User: How can a small protein grip a site that mixes greasy side chains, exposed backbone and charges of both signs? The target is holo-[acyl-carrier-protein] synthase from Chloroflexota, and the design is a 63-residue minibinder.

Target: MNSITTGIDLVEVDRFQNLNPRIKERFFCRVFTQRELHGHDQSMQHMAGLFAAKEAAAKALGCGIGKISWQELEILNDPNGKPELILHAHAAEAASQSGWSAWSLSISHTRTYALASVTALIELPAS

Starting binder: MEQEKIQELVEEYIEDRNLSDEDEARALYFLIRAPERGFSAEEVQRMLDGTENPYAFADYFLQ

Computed backbone of the complex, before any changes:
Amino acid sequence: MNSITTGIDLVEVDRFQNLNPRIKERFFCRVFTQRELHGHDQSMQHMAGLFAAKEAAAKALGCGIGKISWQELEILNDPNGKPELILHAHAAEAASQSGWSAWSLSISHTRTYALASVTALIELPAS
Amino acid sequence: MEQEKIQELVEEYIEDRNLSDEDEARALYFLIRAPERGFSAEEVQRMLDGTENPYAFADYFLQ
């Protein structure tokens, strides 16, 4: 049985800019992997885009944060600069159980909003 | 301003407790999403005062 799951999320960039610096540091350390922070533009537009991507992935999986963590939904660029969704630990397990065989991520933003979409192909044995 | 008051309430909640990593993540998620959902500072205060389970914040907003 083949099907498609999608998740989409829209985030206001100002939400990140208005955080207390101490809380922003804690939030960033909880949400983003060291690889996501390394070598990348840390503009709030970029970081909001990564957050929206993690949220879109969680929606596509049908899982809430808590059962999986944001860092298990990692977004890194391929050699051509295209963002790719990499699943770890409980997020990878959830995708496997749901039958995810292929998936794609797209991120776009303006000065004020970031948008991400995750689409996955589900391939499960016929029953 | 409502957003600033909400931020203060949630920051105090986080700082006043020894939250687990999961509970902290849920409270921080609440900081990001609560203004988008249109909660007033008064509603946030009641939610914080009435809950013994910090998961309620994030679960409420994960829909």

Model: It has to cover nonpolar surface while finding partners for the polar groups it takes out of water. All structures and outcomes here are computed predictions, plausible but unverified by measurement.

User: The starting binder has no reliable pose, so its contacts are unknown. How does R26→H/R33→K, in its second helix, compare?

Model: It is predicted to bind better and becomes the current lead. H26 rests against target I65, while K33 forms salt bridges with target D9 and E55. Both may fit where arginine is too bulky, though neither earns separate credit.

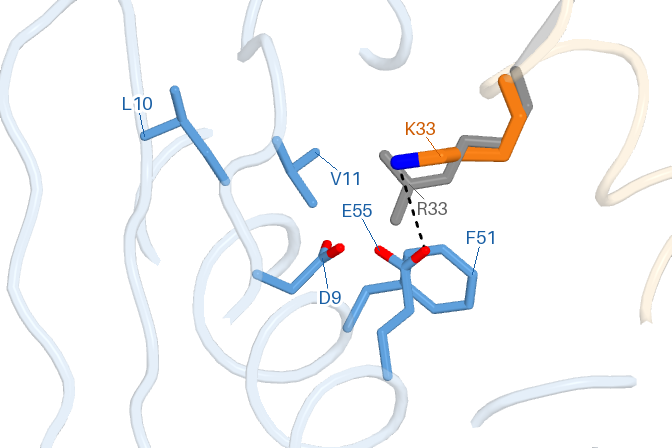
R33→K near target D9, L10, V11, F51 and E55, with the old side chain gray, the new one orange and target residues blue. Throughout, dashed lines are the polar contacts of just the one model drawn; the discussion ignores those that don't recur across predictions.

User: On the same helix, E36 touches target E12 and R15 and hydrogen-bonds to the E12 backbone. Does E36→Q leave affinity intact?

Model: Yes, predicted affinity is about the same, so the lead stays. Q36 bonds to the backbone of target L10 and E12 and touches V11, apparently an even trade.

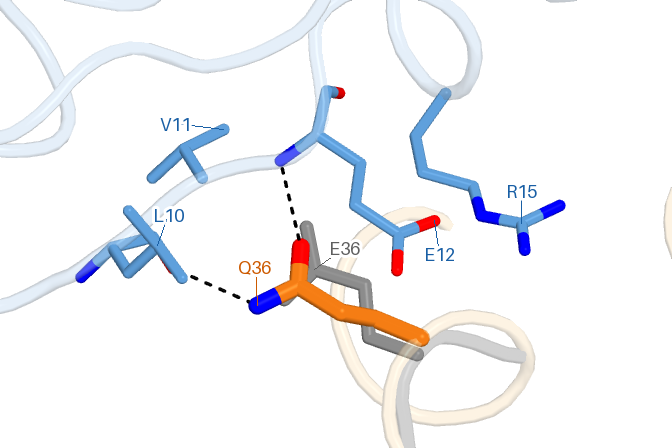
E36→Q beside target L10, V11, E12 and R15.

User: Binder A25 touches target R30, and K33 pairs with target D9 and E55. Does A25→L/K33→H compromise recognition?

Model: Yes, predicted binding is worse, and no dependable pose remains. Leucine may crowd the interface, and the shorter, mostly neutral histidine probably cannot replace lysine's salt bridges.

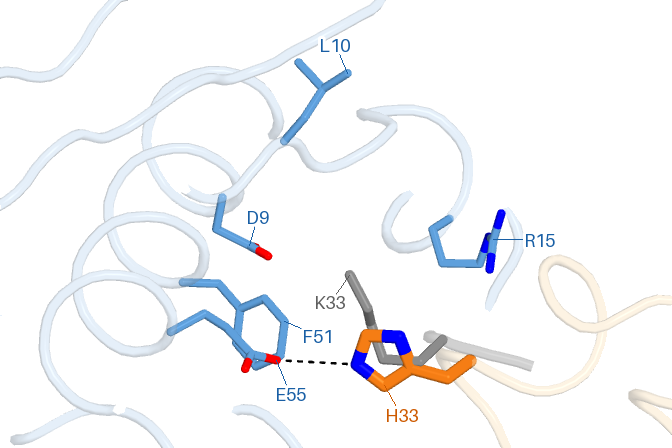
K33→H near target D9, L10, R15, F51 and E55.

User: H26 lies against target I65, and E36 against target E12 and R15. Is H26→L/E36→K a gain, loss or wash?

Model: A large predicted loss. The pose becomes uncertain, so explanations are tentative: leucine lacks histidine's polar ring, and lysine may be repelled by target R15.

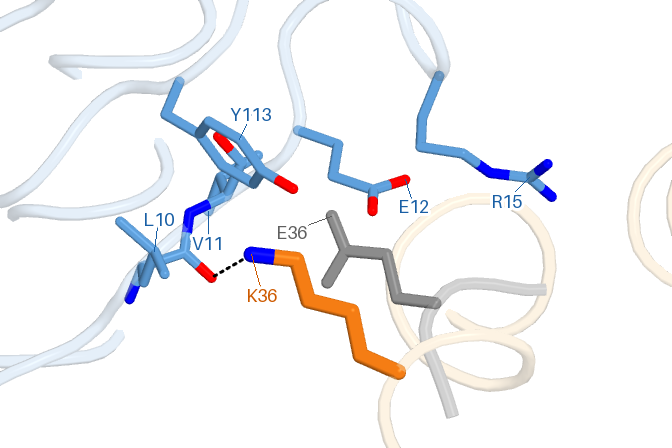
E36→K with target L10, V11, E12, R15 and Y113.

User: In helix 2, E24 pairs with target R26 and R30, while H26 meets target I65. Is binding up, down or flat after E24→Y/H26→N?

Model: Down, in the prediction, with no trustworthy placement. Removing a carboxylate from between the arginines is a plausible cost, although asparagine may contribute.

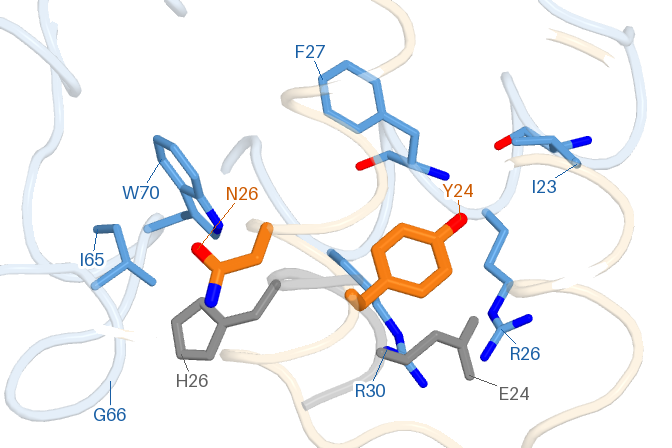
E24→Y/H26→N among target I23, R26, F27, R30, I65, G66 and W70.

User: L28, also in helix 2, sits against target R26 and F27, and K33 bridges target D9 and E55. How does L28→I/K33→N compare with the current lead?

Model: It is expected to bind worse, and its pose is unresolved. Asparagine has neither lysine's reach nor its charge, and isoleucine changes the packing shape. Either could matter.

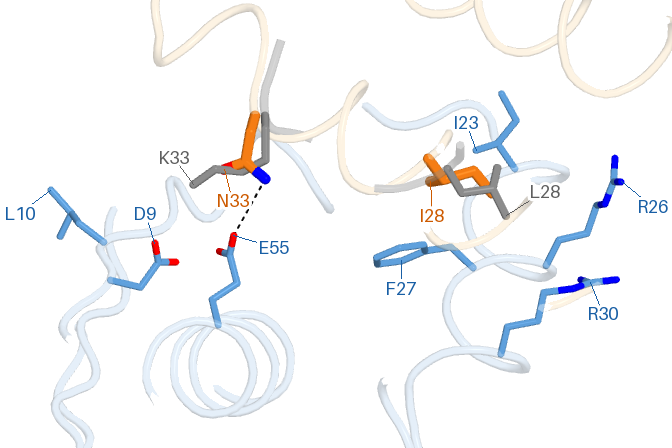
L28→I/K33→N with target D9, L10, I23, R26, F27, R30 and E55.

User: E24 pairs with target R26 and R30, and E36 bonds to the target's E12 backbone. Does affinity survive E24→D/E36→M?

Model: Yes, modelled affinity is comparable, and the lead is unchanged. D24 keeps the salt bridges, suggesting that charge matters more than length there. M36 lies along target V11, E12 and R15, perhaps offsetting the lost hydrogen bond through packing.

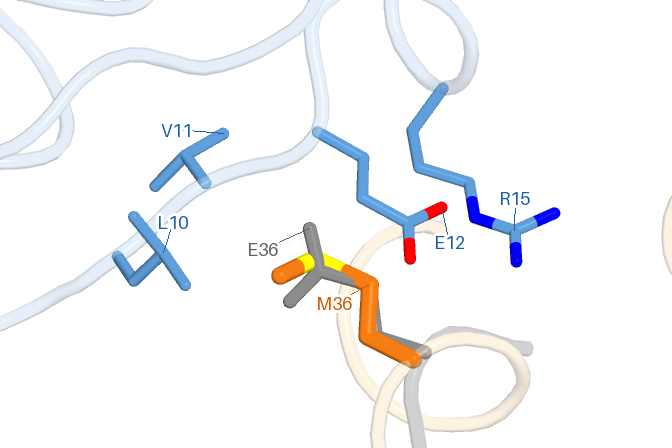
E36→M alongside target L10, V11, E12 and R15.

User: E11 in helix 1 pairs with target R22 and touches I23, while D21 in helix 2 pairs with target R30. Does E11→H/D21→L impair recognition?

Model: No, predicted recognition is about the same, so the lead stands. Both salt bridges go, but L21 still touches target R30, and a new bridge from binder E15 to target R26 may compensate.

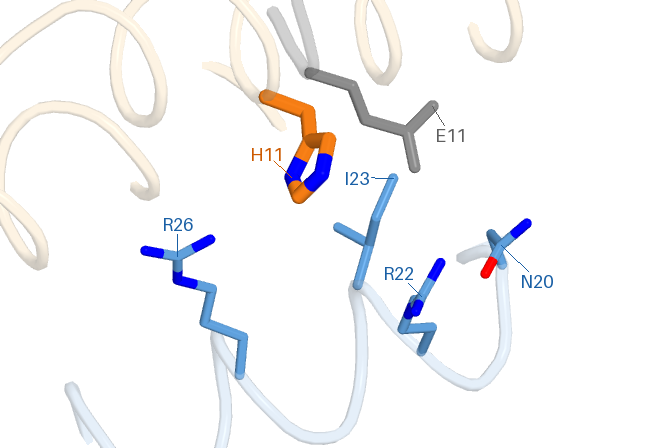
E11→H near target N20, R22, I23 and R26.

User: A25 rests on target R30. Gain, loss or wash for A25→G?

Model: A predicted gain, and this mutant becomes the current lead. G25 only grazes target R30 and W70, while binder H26 gains a hydrogen bond to the target's I68 backbone. Glycine usually destabilizes helices, but losing the methyl may let this one settle closer.

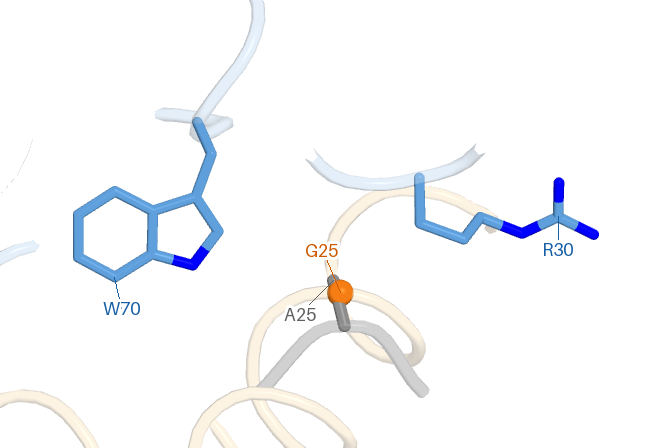
A25→G beside target R30 and W70.

User: Q3 in helix 1 bonds to the target's R15 backbone, and E36 now just brushes target L10 through E12 and R15. Up, down or flat after Q3→Y/E36→Q?

Model: Predicted binding is up, and both mutations are carried forward. Y3 keeps the backbone bond and lies against target R15, N18 and L19. Q36 bonds to the backbone of target L10 and E12, and binder K33 also reaches the L10 backbone. Tyrosine's broad ring may help, but E36→Q was neutral only in an earlier lead, so the credit stays shared.

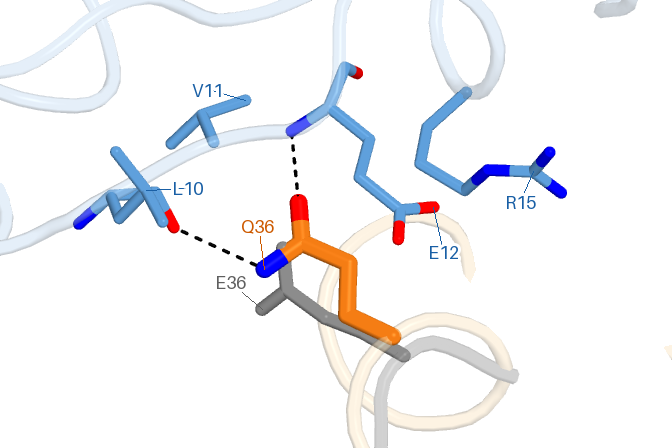
E36→Q against target L10, V11, E12 and R15.

User: Besides those backbone bonds, Q36 contacts target V11, E12 and R15. How does Q36→A compare?

Model: It binds worse in the model. Alanine loses the bonds and scarcely reaches target R15. Since glutamate, glutamine and methionine performed similarly earlier, enough length to reach the target strand may be what counts.

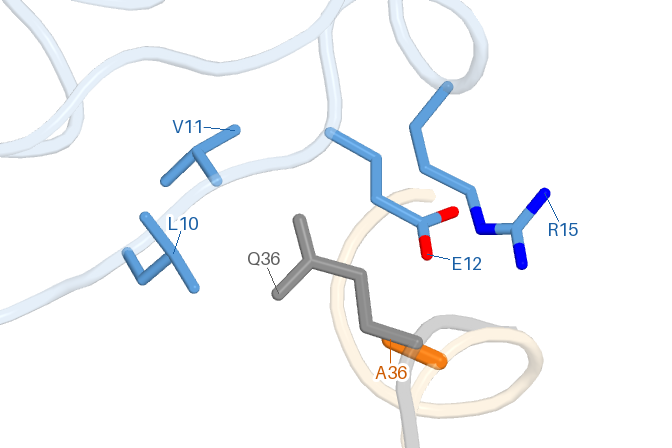
Q36→A facing target L10, V11, E12 and R15.

User: L28 nestles among target I23, R26, F27 and R30. Does L28→I alone leave affinity intact?

Model: No, predicted affinity drops sharply. I28 keeps only target I23 and F27, and binder Y3 and Q7 lose hydrogen bonds to target R15 and N20. Branching nearer the backbone probably spoils the fit enough to disturb helix 1.

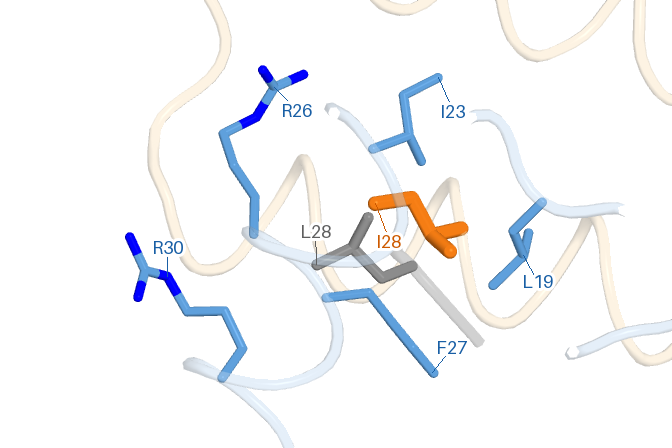
L28→I among target L19, I23, R26, F27 and R30.

User: E11 pairs with target R22, and K33 with target D9 and E55, plus the L10 backbone. Does E11→D/K33→N compromise recognition?

Model: Yes, severely, according to the prediction. D11 bridges target R22 and R26, but N33 loses the salt bridges and backbone bond. Removing lysine seems the likelier cause, though it is not isolated.

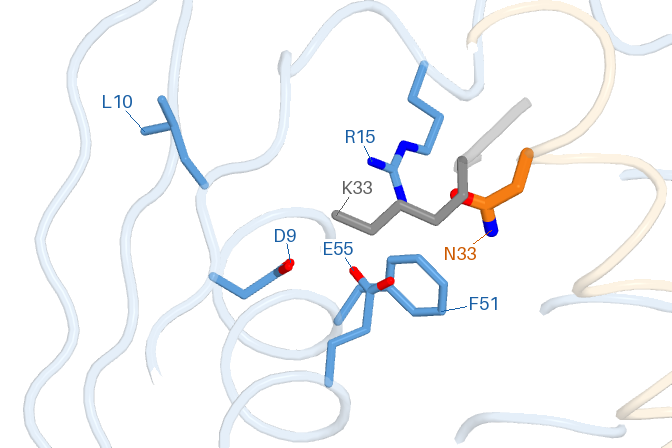
K33→N near target D9, L10, R15, F51 and E55.

User: F61 in helix 4 has no lasting target contact, while L62 in the following loop touches target E55, A58 and I65. Is F61→Y/L62→D a gain, loss or wash?

Model: A large computed loss. Y61 skims target K59, D62 disengages, and the pose shifts, costing helix 1 contacts. Aspartate is probably ill suited to the largely nonpolar patch that leucine covers.

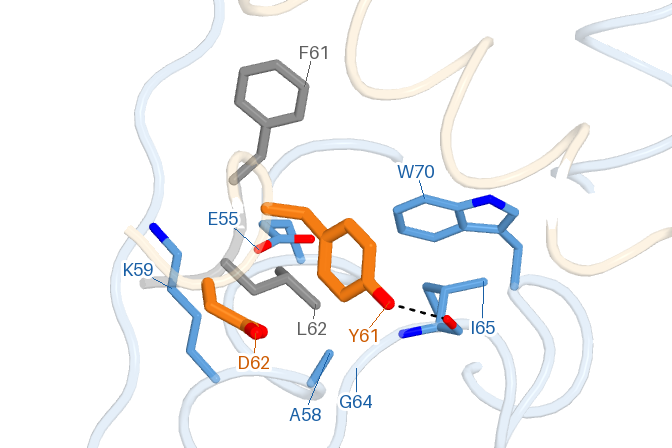
F61→Y/L62→D with target E55, A58, K59, G64, I65 and W70.

User: D21 pairs with target R30, while H26 touches target I65 and bonds to the I68 backbone. Up, down or flat for D21→I/H26→F?

Model: Far down, by prediction. I21 still touches target R30, and F26 meets target I65 and W70, but the salt bridge and hydrogen bond vanish. An earlier mutant tolerated leucine at 21, which points tentatively to histidine's polar ring as the greater loss.

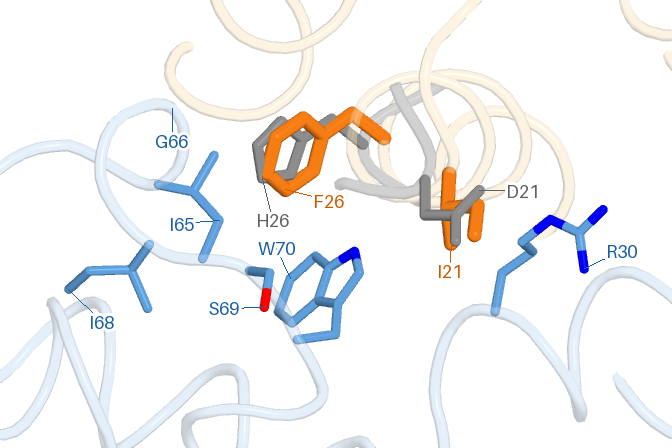
D21→I/H26→F near target R30, I65, G66, I68, S69 and W70.

User: D59 in helix 4 contacts target G64 and bonds to the I65 backbone, and L62 covers target E55, A58 and I65. How does D59→N/L62→P compare?

Model: It is predicted to bind worse. Neither new residue keeps a stable contact. Proline may reshape the binder's tail as well as remove leucine's packing.

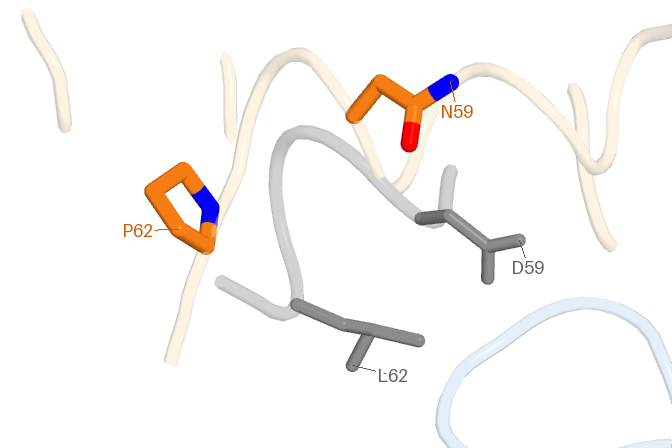
D59→N/L62→P, with the old binder overlaid on the new pose and no target residue near enough to draw.

User: Y55, also in helix 4, leans on target G66, near D59's hold on target G64 and I65. Does Y55→G/D59→N preserve affinity?

Model: No, expected affinity falls steeply. N59 keeps the backbone bond, but G55 hardly reaches target I65, and binder Q7 loses backbone bonds to target N18 and N20. Losing the ring and loosening the helix may both contribute.

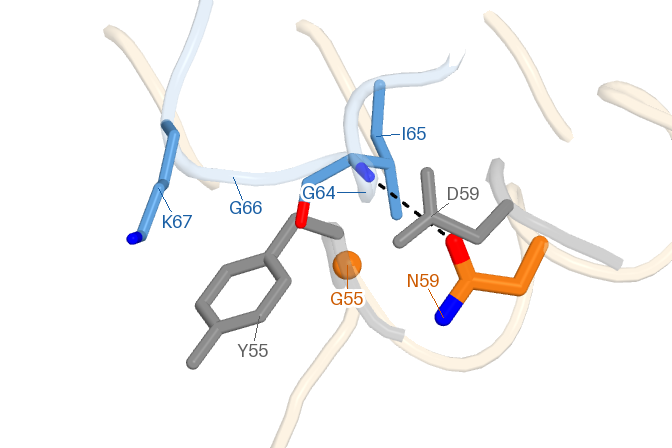
Y55→G/D59→N beside target G64, I65, G66 and K67.

User: In the current lead, G25's backbone bonds to target W70, and I32, further along helix 2, contacts target R15, F16, F27 and F51. Does G25→F/I32→V harm recognition?

Model: Yes, predicted binding is far worse, with no credible pose. Phenylalanine probably clashes where glycine fits, while the smaller valine may underfill the aromatic pocket.

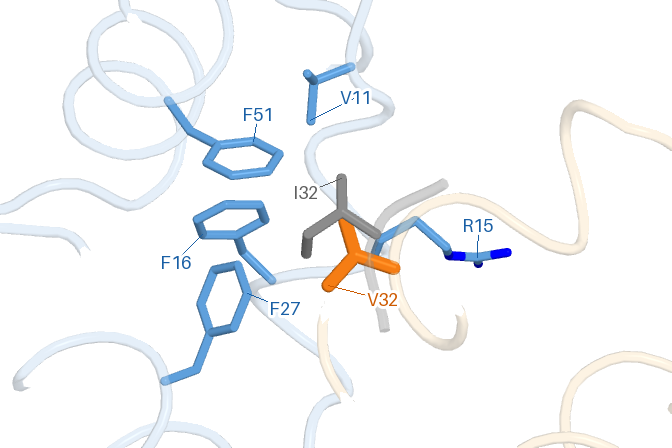
I32→V among target V11, R15, F16, F27 and F51.

User: In helix 2, E22 touches target S69, while Y29 contacts target F51 and W70 and hydrogen-bonds to E55. Gain, loss or wash for E22→K/Y29→R?

Model: A predicted gain, and both mutations are kept. K22 lies along target K67 through S69, and both it and H26 bond to the target's G66 backbone. R29 rests on target W70 and forms a salt bridge with E55. Binder K33 loses its E55 bridge and L10 bond and sits near the like-charged target K59. The added loop contacts and new charge pair plausibly outweigh those costs.

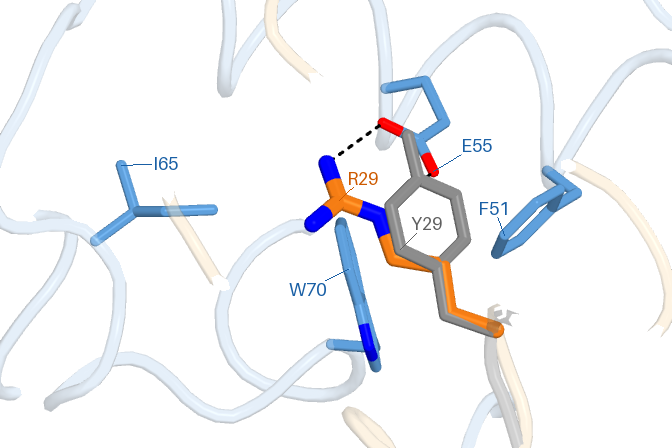
Y29→R with target F51, E55, I65 and W70.

User: Which design is best overall?

Model: The one carrying Q3→Y/E22→K/A25→G/R26→H/Y29→R/R33→K/E36→Q. It is predicted to bind far better than the start, with a confidently modelled interface.

Its sequence: MEYEKIQELVEEYIEDRNLSDKDEGHALRFLIKAPQRGFSAEEVQRMLDGTENPYAFADYFLQ

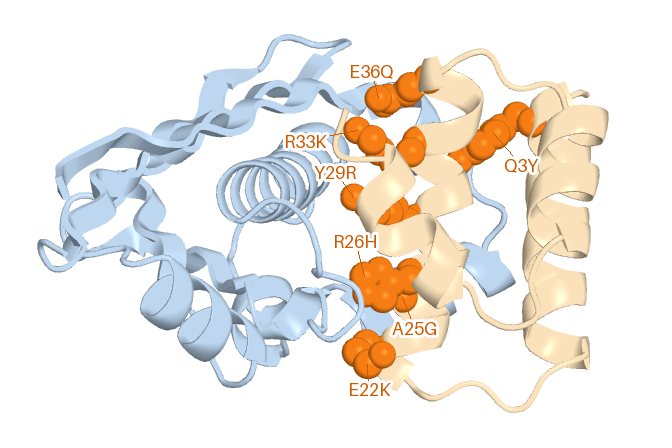
The whole final complex, with the target pale blue, the binder pale orange and side chains that differ from the start as orange spheres.

User: What does this target want from a binder?

Model: The predictions favor an interface centered on helix 2, with L28 against target I23 and F27, I32 among the target's phenylalanines, and tiny G25 beside target W70. Around that core they favor matched charges: an acid at binder position 24 for target R26 and R30, and long basic side chains at 29 and 33 for target E55 and D9. Binder K22 and H26 bond to backbone in the target loop around G66, while position 36 needs enough length to reach the strand at target E12.

On the flanks, binder Y3 and Q7 hold the target's R15 to N20 stretch, and binder Y55, D59 and L62 cover the region around target I65. The salt bridges from binder positions 11 and 21 appear more dispensable.

The clearest things to avoid are isoleucine at 28 and alanine at 36. Paired mutations also argue, less directly, against bulk at 25, replacing H26, removing the charge at 24 or 33, and stripping away the large side chains at 55 and 62.